# A nanobody against the CRISPR protein Csm2

A glutamate on a loop of bacterial Csm2 stands out in this binding site, flanked by a lysine and an arginine from the starting nanobody. Structures and outcomes alike come from a computational model and remain unverified by experiment.

Target, CRISPR system Cms protein Csm2: MTVFNLWKDREKGLIDPLLFSETAEKFAREIGGEGKKGRNLNKGTQLRRFFDEIVRLQSQAKNDAEKWSNLLPYIHMLVSKAAYAEGRKLVSSSFVDLIKSGINQIETPRDLNVFTNFFESFMGFYKLYGPN

Starting nanobody: QVQLQESGGGLVQPGGSLRLSCAASGSISGIHKMGWYRQTPGNQRELVATISFLGVTIYADSLKGRFTISRENAENTVYLQMNSLKPEDTAIYYCKYVLYLSGPGAERYWGQGTQVTVSS

This is the structural model for those sequences.
């Protein structure tokens, strides 16, 4: 299982300074490399579906912050969706672990914002390292 | 307010097993996440394992599948089964409870810790 940190210091609001750069690139290289070795594995269009859903949930959290706990089950449902895609061999276990690790750290809307920005950075690097 | 009580720590020989438990009490209704962290002197607390309200588990990579987190919803109790213990697992183990709030925010609670010592 893969673990990374959104925060250097959550109480002080300090985001990990390498999160959107070295960390995002490292995962893009790893997951992209696996995608280049597999048939229909970790395609950018497939990973984009997860990113688009996270962005949609982020927008809902901004529009209705007073109902944050109502969004949490749907945010965590992305883990089961990733596991389902893994069972169909559309994503690797490394991608599922990224989703699990990120979603597990989402406790407040601010955590979701940080994870969304991380995922955006990851998708940017994924254009360099993912399968064509 | 949530109160957490850890138990199950102690002295064990390398290769042995321990099962930690953490019981949550107080205002414990609602969506929550529970987990275990550990700390050695001079270092920050590090993640060991968490379990979400949907039962999704996350483990630190350094554990290499030796630890298993589980929970019993009826008692709001989380367990950490620790197998194949090594001297490097020696630490104070802390239970963490995260209560998700209706509005933006979360309440985070820590137990007092339970010592695990792995030594010949």

Numbering is sequential along each chain rather than following an antibody scheme. That glutamate, target Glu107, forms salt bridges with binder Lys33 and Arg108. The nanobody's CDR2 loop lies against helices bearing target Leu72, Pro73, His76 and Asn104, while CDR3 reaches target Trp68 and Ser69. All mutations are in the binder, and each round is compared with the baseline, the best design so far.

## The helical face and its flanking loops

In round 1, p.Leu54Tyr/p.Ile58Val is predicted to be severely damaging. Binder Leu54 originally rests on target His76, and Ile58 on target Lys100 and Asn104. The variant has no reliable pose, so neither the larger ring nor the shorter branch can be blamed individually.

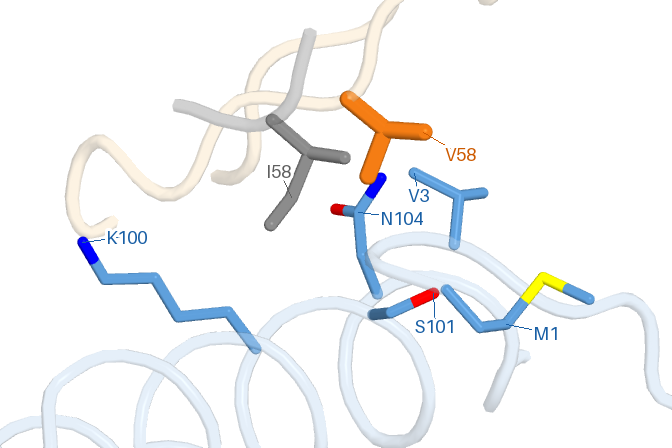
p.Ile58Val near target Lys100 and Asn104, with the old side chain gray, the new one orange and target residues blue. Here and below, any dashes link polar atoms that lie close in one sampled model; some don't hold up in repeat predictions, and the text doesn't count them.

With p.Leu54Tyr/p.Thr57Ile/p.Ser102Asp in round 2, the modelled interface deteriorates sharply. Binder Thr57 only grazes the target, whereas Ser102 hydrogen-bonds through its backbone to target Trp68 and Ser69. The model cannot place the variant with confidence, leaving its new contacts unknown.

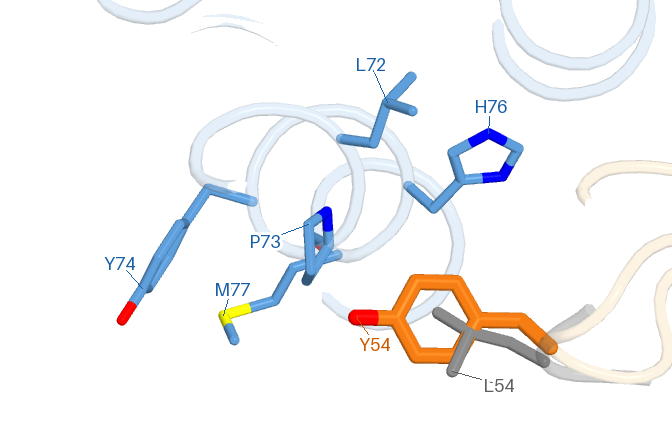
p.Leu54Tyr beside target Leu72, Pro73 and His76.

Round 3, p.Leu54Tyr/p.Ile58Val/p.Gly105Arg, is predicted to destabilize the complex greatly. Binder Gly105 skims the target's Glu107–Pro109 loop, but offering a positive charge there does not rescue the pair from round 1.

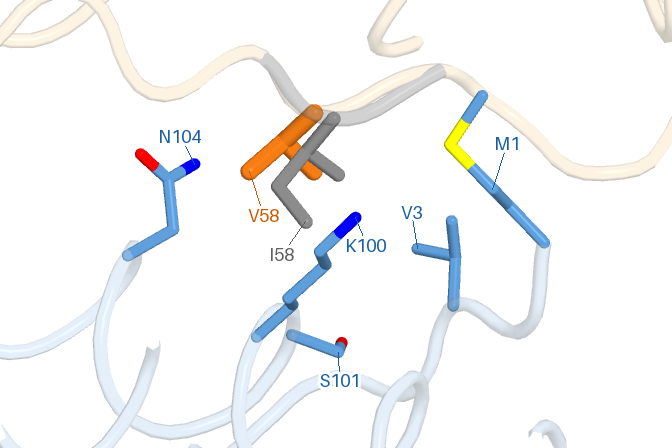
p.Ile58Val, overlaid on the baseline pose, near target Lys100 and Asn104.

The predicted effect of p.Val56Trp/p.Val98Arg in round 4 is strongly negative. The binder's two valines sit against target Val79 and Glu107, respectively. Arginine could in principle pair with the glutamate, but both replacements are much larger and may not fit.

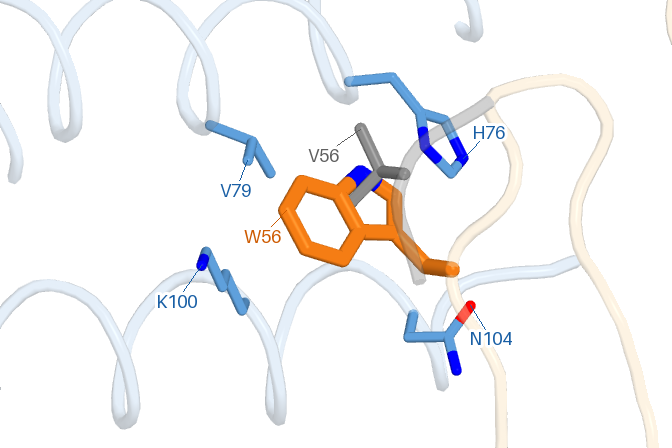
p.Val56Trp among target His76, Val79, Lys100 and Asn104.

Round 5 introduces p.Phe53Met/p.Val98Lys/p.Ser102Trp, predicted to be highly damaging. It removes the binder ring covering target Leu72, Pro73 and His76, adds charge beside target Glu107 and puts bulk near target Ser69. No dependable pose emerges to separate these effects.

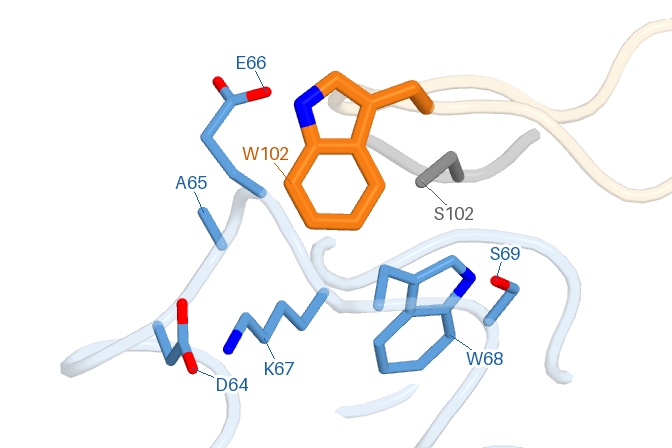
p.Ser102Trp, overlaid on the baseline pose, beside target residues Asp64 to Ser69.

The modelled interface also deteriorates severely with p.Thr57Ile/p.Ser102Asp in round 6. This is round 2 without the tyrosine, so that mutation is not needed for the loss. The binder's light Thr57 contacts with target Met1 and Lys100 offer little explanation.

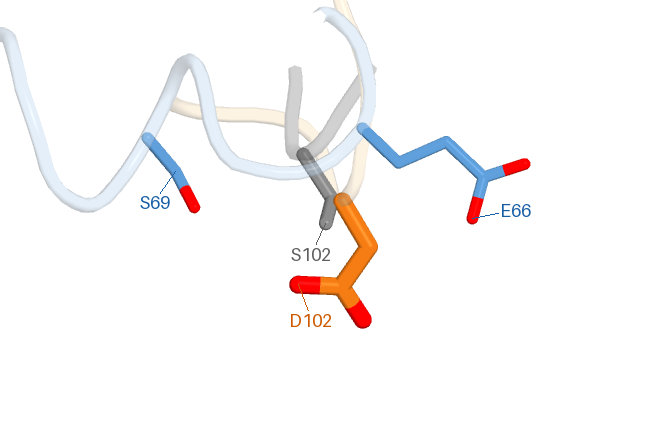
p.Ser102Asp near target Glu66 and Ser69.

In round 7, p.Tyr100Asp/p.Ser102Arg/p.Pro104Ser has a strongly negative predicted effect. Binder Tyr100 spans target Leu72 and Glu107, and Pro104 nestles against target Ala65, Glu66 and Pro109. Aspartate at 100 would give up aromatic packing and might repel Glu107, although all of these CDR3 changes could contribute.

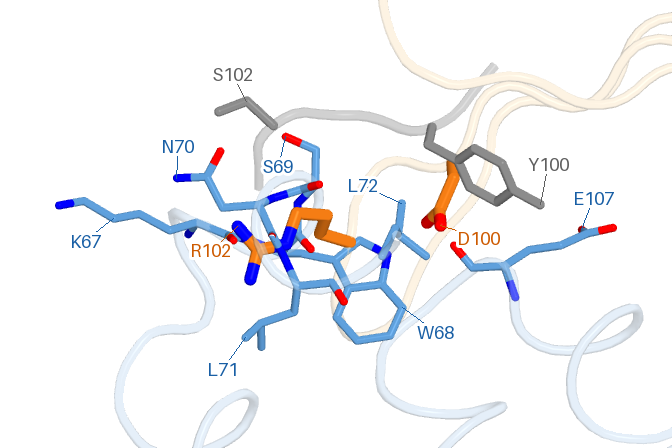
p.Ser102Arg and p.Tyr100Asp, overlaid on the baseline pose, near target Trp68, Ser69, Leu72 and Glu107.

Round 8, p.Ile58Val/p.Gly105Arg, is predicted to destabilize the complex substantially. Even with binder Leu54 left on target His76, shortening the side chain over target Lys100 and Asn104 while replacing a flexible CDR3 glycine yields no credible pose.

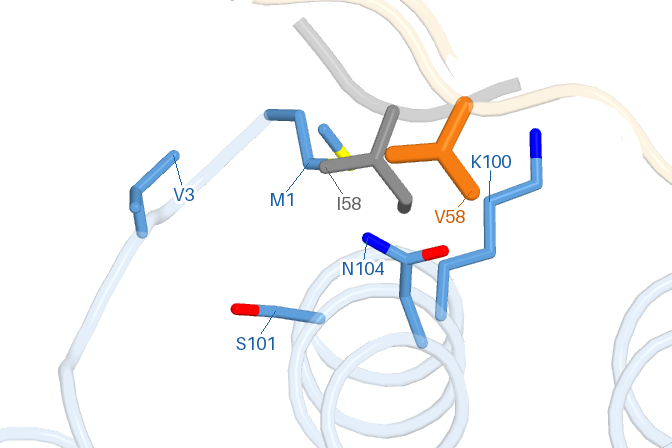
p.Ile58Val facing target Lys100, Ser101 and Asn104.

For p.Phe53Val/p.Tyr59Phe/p.Leu101Phe in round 9, the modelled interface deteriorates markedly. Binder Tyr59 and Leu101 only brush the target, so reduced coverage of target Leu72, Pro73 and His76 by valine is a plausible but unisolated cause. The starting design remains the baseline.

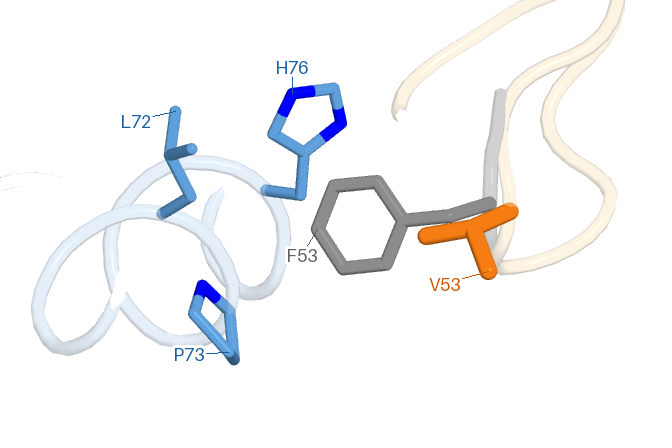
p.Phe53Val, overlaid on the baseline pose, opposite target Leu72, Pro73 and His76.

## Around target Ala65–Ser69 and the amino terminus

Round 10 combines p.Ile58Val/p.Ser102Asp/p.Gly105Arg, and the modelled interface improves. Binder Asp102 hydrogen-bonds to the backbone of target Trp68 and Ser69 and to the serine's side chain. Binder Val58 keeps the isoleucine's partners, Val56 gains target Lys100, and Arg105 merely grazes target Thr108.

Only the aspartate distinguishes this variant from round 8, so it makes the difference here, probably because a carboxylate suits the exposed backbone NH groups near the start of a helix. Round 6 shows that it does not suffice in every setting. All three mutations enter the baseline.

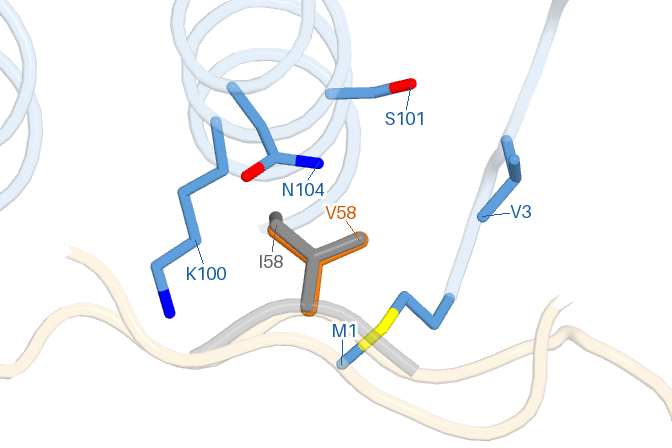
p.Ile58Val alongside target Lys100 and Asn104.

In round 11, p.Tyr59Leu/p.Pro104Gly is predicted to stabilize the complex. Binder Gly104 trades the proline's packing on target Trp68 and Pro109 for a backbone hydrogen bond with target Ala65, perhaps helped by greater flexibility. Binder Leu59 gives up target Met1 and only brushes Val3. Elsewhere, binder Ile31 gains target Ser69, Lys33 adds packing on target Glu107, and Asp61 adds a hydrogen bond to target Thr2. Both mutations are carried forward.

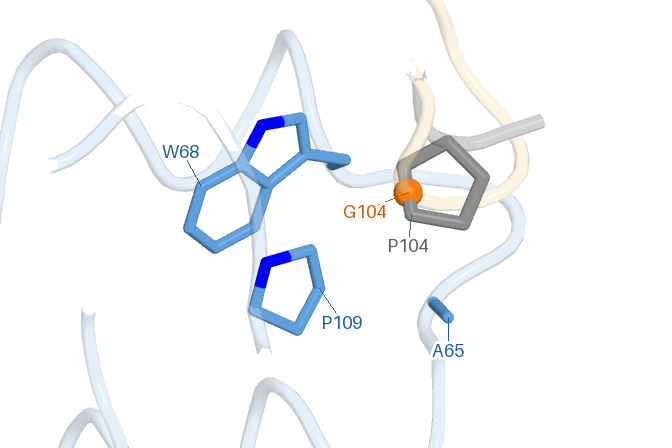
p.Pro104Gly near target Ala65, Trp68 and Pro109.

## The His76 patch, Asn104 and the Glu107 loop

The predicted effect of p.Leu54Tyr/p.Leu59Tyr/p.Leu99Arg in round 12 is negative. Binder Tyr54 meets only target His76, as leucine did, Tyr59 regains target Met1, and position 99 has no stable partner before or after. Binder Phe53 loses target Leu72 and Pro73, and Ile31 loses target Ser69, suggesting that the adjacent rings compete for space.

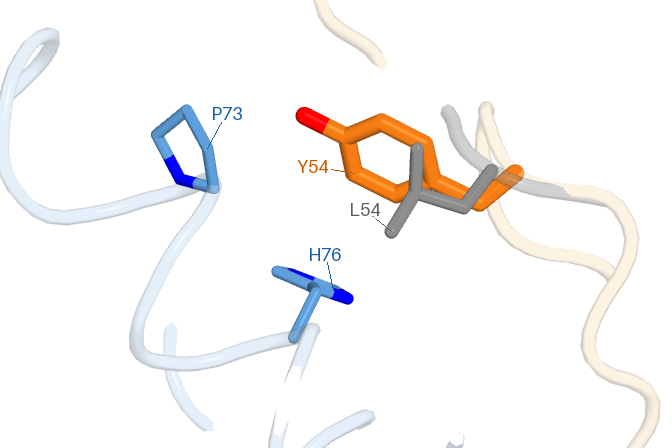
p.Leu54Tyr next to target Pro73 and His76.

Round 13, p.Lys33Ser/p.Phe53Met/p.Tyr100Trp, is predicted to be severely damaging. Serine cannot reproduce binder Lys33's salt bridge with target Glu107 and is probably too short to reach the backbone of target Asn104. Both binder rings on target Leu72 change too, and the pose becomes uncertain.

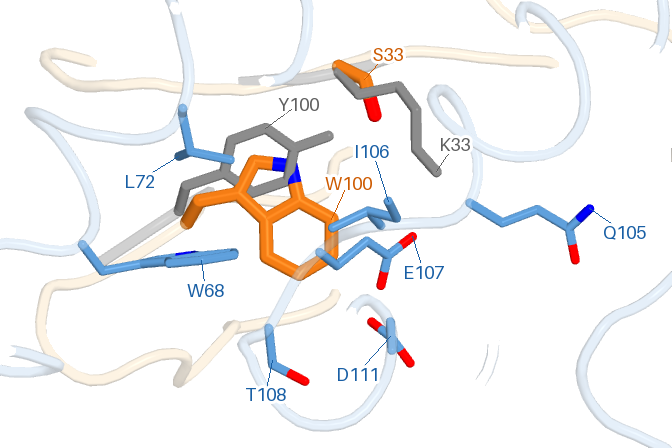
p.Tyr100Trp and p.Lys33Ser, overlaid on the baseline pose, around target Trp68, Leu72 and Glu107.

With p.Thr50Gln/p.Val58Tyr/p.Asp102Lys in round 14, the modelled interface deteriorates. Binder Gln50 keeps a hydrogen bond to target Asn104, but Tyr58 loses target Lys100. Binder Lys102, unable to accept hydrogen bonds through its side chain, loses those to target Trp68 and Ser69. Binder Asp61 also releases target Thr2 and approaches the like-charged target Asp97. A new salt bridge from binder Lys96 to target Glu107 apparently cannot compensate.

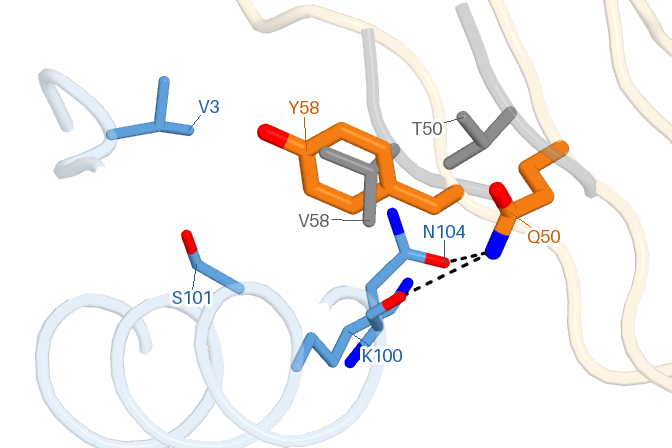
p.Val58Tyr and p.Thr50Gln near target Lys100 and Asn104.

In round 15, p.Ser52Asp/p.Phe53Pro/p.Val98Leu is predicted to destabilize the complex greatly. The binder loses its ring on target Leu72, Pro73 and His76, while gaining a charge near His76 and bulk beside target Glu107. Without a trustworthy pose, the cause stays unresolved.

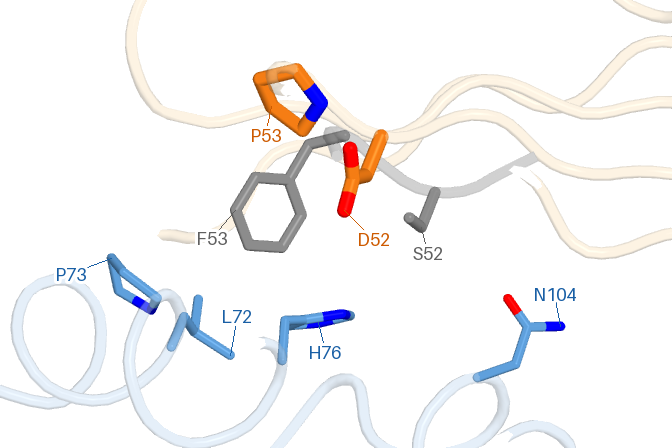
p.Phe53Pro and p.Ser52Asp beside target Leu72, Pro73 and His76.

Round 16, p.Phe53Leu/p.Val98Asn/p.Gly104Ser, has a strongly negative predicted effect. It shrinks the same ring, makes the binder's contact with target Glu107 polar and replaces the glycine bonded to target Ala65. Any of these might unsettle the pose.

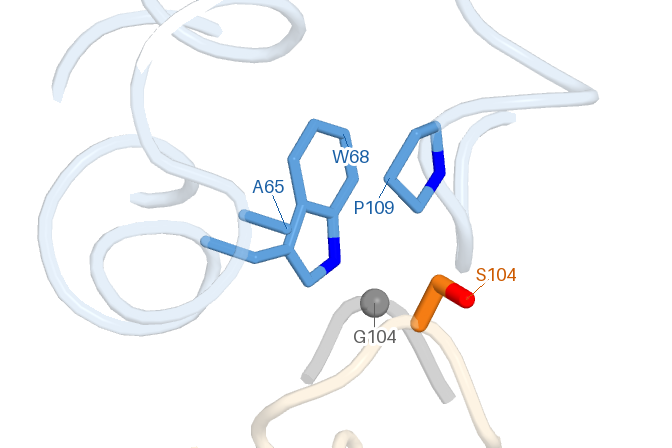
p.Gly104Ser near target Ala65, Trp68 and Pro109.

The modelled interface deteriorates sharply with p.Thr50Asn/p.Tyr100Asp/p.Leu101Phe in round 17. Binder Thr50 hydrogen-bonds to target Asn104, and Leu101 lightly touches target Trp68. As in round 7, an acid replaces the binder ring beside target Glu107, which is consistent with repulsion but does not establish it.

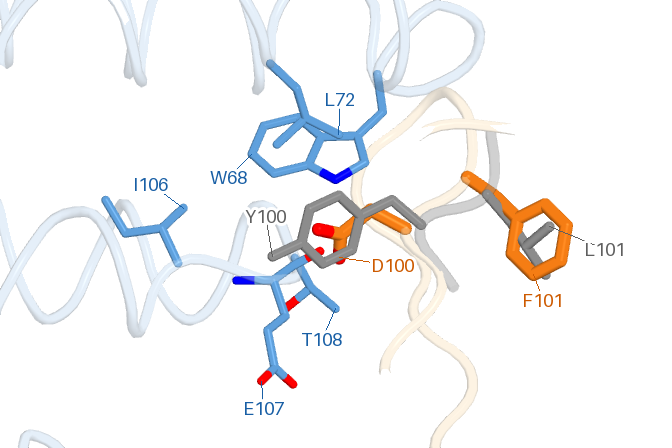
p.Tyr100Asp and p.Leu101Phe, overlaid on the baseline pose, near target Trp68, Leu72 and Glu107.

In round 18, p.Phe53Pro/p.Leu54Tyr/p.Leu99Arg is predicted to be advantageous. Binder Pro53 withdraws to a glancing contact with target His76, while Tyr54 takes over the whole Leu72, Pro73 and His76 patch. Binder Val56 gains packing and a backbone hydrogen bond with target Asn104, and Arg99 has no lasting contact. Read alongside rounds 12 and 15, this suggests that proline makes room for tyrosine, although other differences prevent a clean attribution. All three mutations are retained.

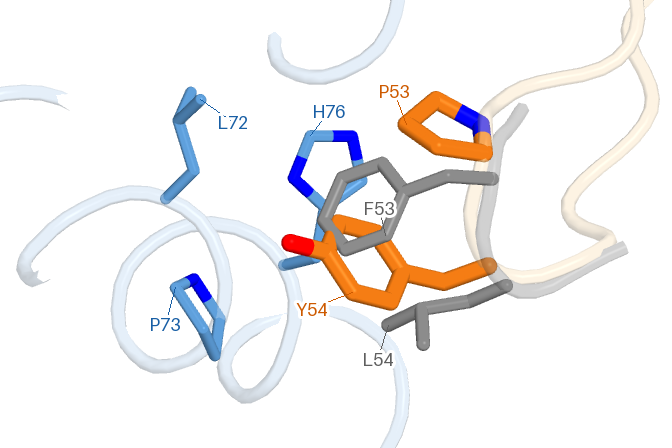
p.Leu54Tyr and p.Phe53Pro against target Leu72, Pro73 and His76.

## The whole interface

The round 18 design is the best overall, with a confidently modelled interface predicted to be far better than the starting one.

Final nanobody: QVQLQESGGGLVQPGGSLRLSCAASGSISGIHKMGWYRQTPGNQRELVATISPYGVTVLADSLKGRFTISRENAENTVYLQMNSLKPEDTAIYYCKYVRYLDGGRAERYWGQGTQVTVSS

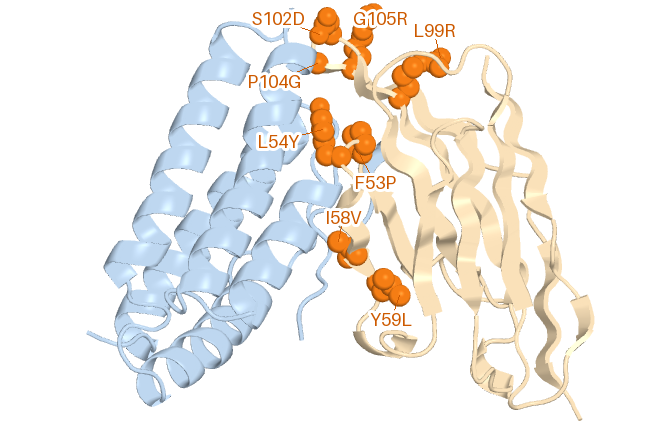
The final complex, with the target pale blue, the binder pale orange and side chains that differ from the start as orange spheres.

The predictions favor one aromatic ring over target Leu72, Pro73 and His76, supplied by binder Phe53 or, with proline at 53, by Tyr54. They favor a short acceptor, binder Asp102, at target Trp68 and Ser69, followed by a glycine-rich turn whose backbone reaches target Ala65, through Gly103 in the final model.

The preferred designs keep binder Lys33 and Arg108 paired with target Glu107, with Val98 and Tyr100 packed alongside. Target Lys100 and Asn104 take compact binder valines at 56 and 58, plus a hydrogen bond from Thr50 to Asn104. In the final model, binder framework residues Asp61 and Lys64 add a hydrogen bond to target Thr2 and a salt bridge to target Asp97.

The predictions argue against leaving the His76 patch without a ring, placing rings at both binder positions 53 and 54, putting an acid at 100, or putting large or positive side chains at 102. Every round changes several residues, so these preferences apply most securely to the combinations modelled.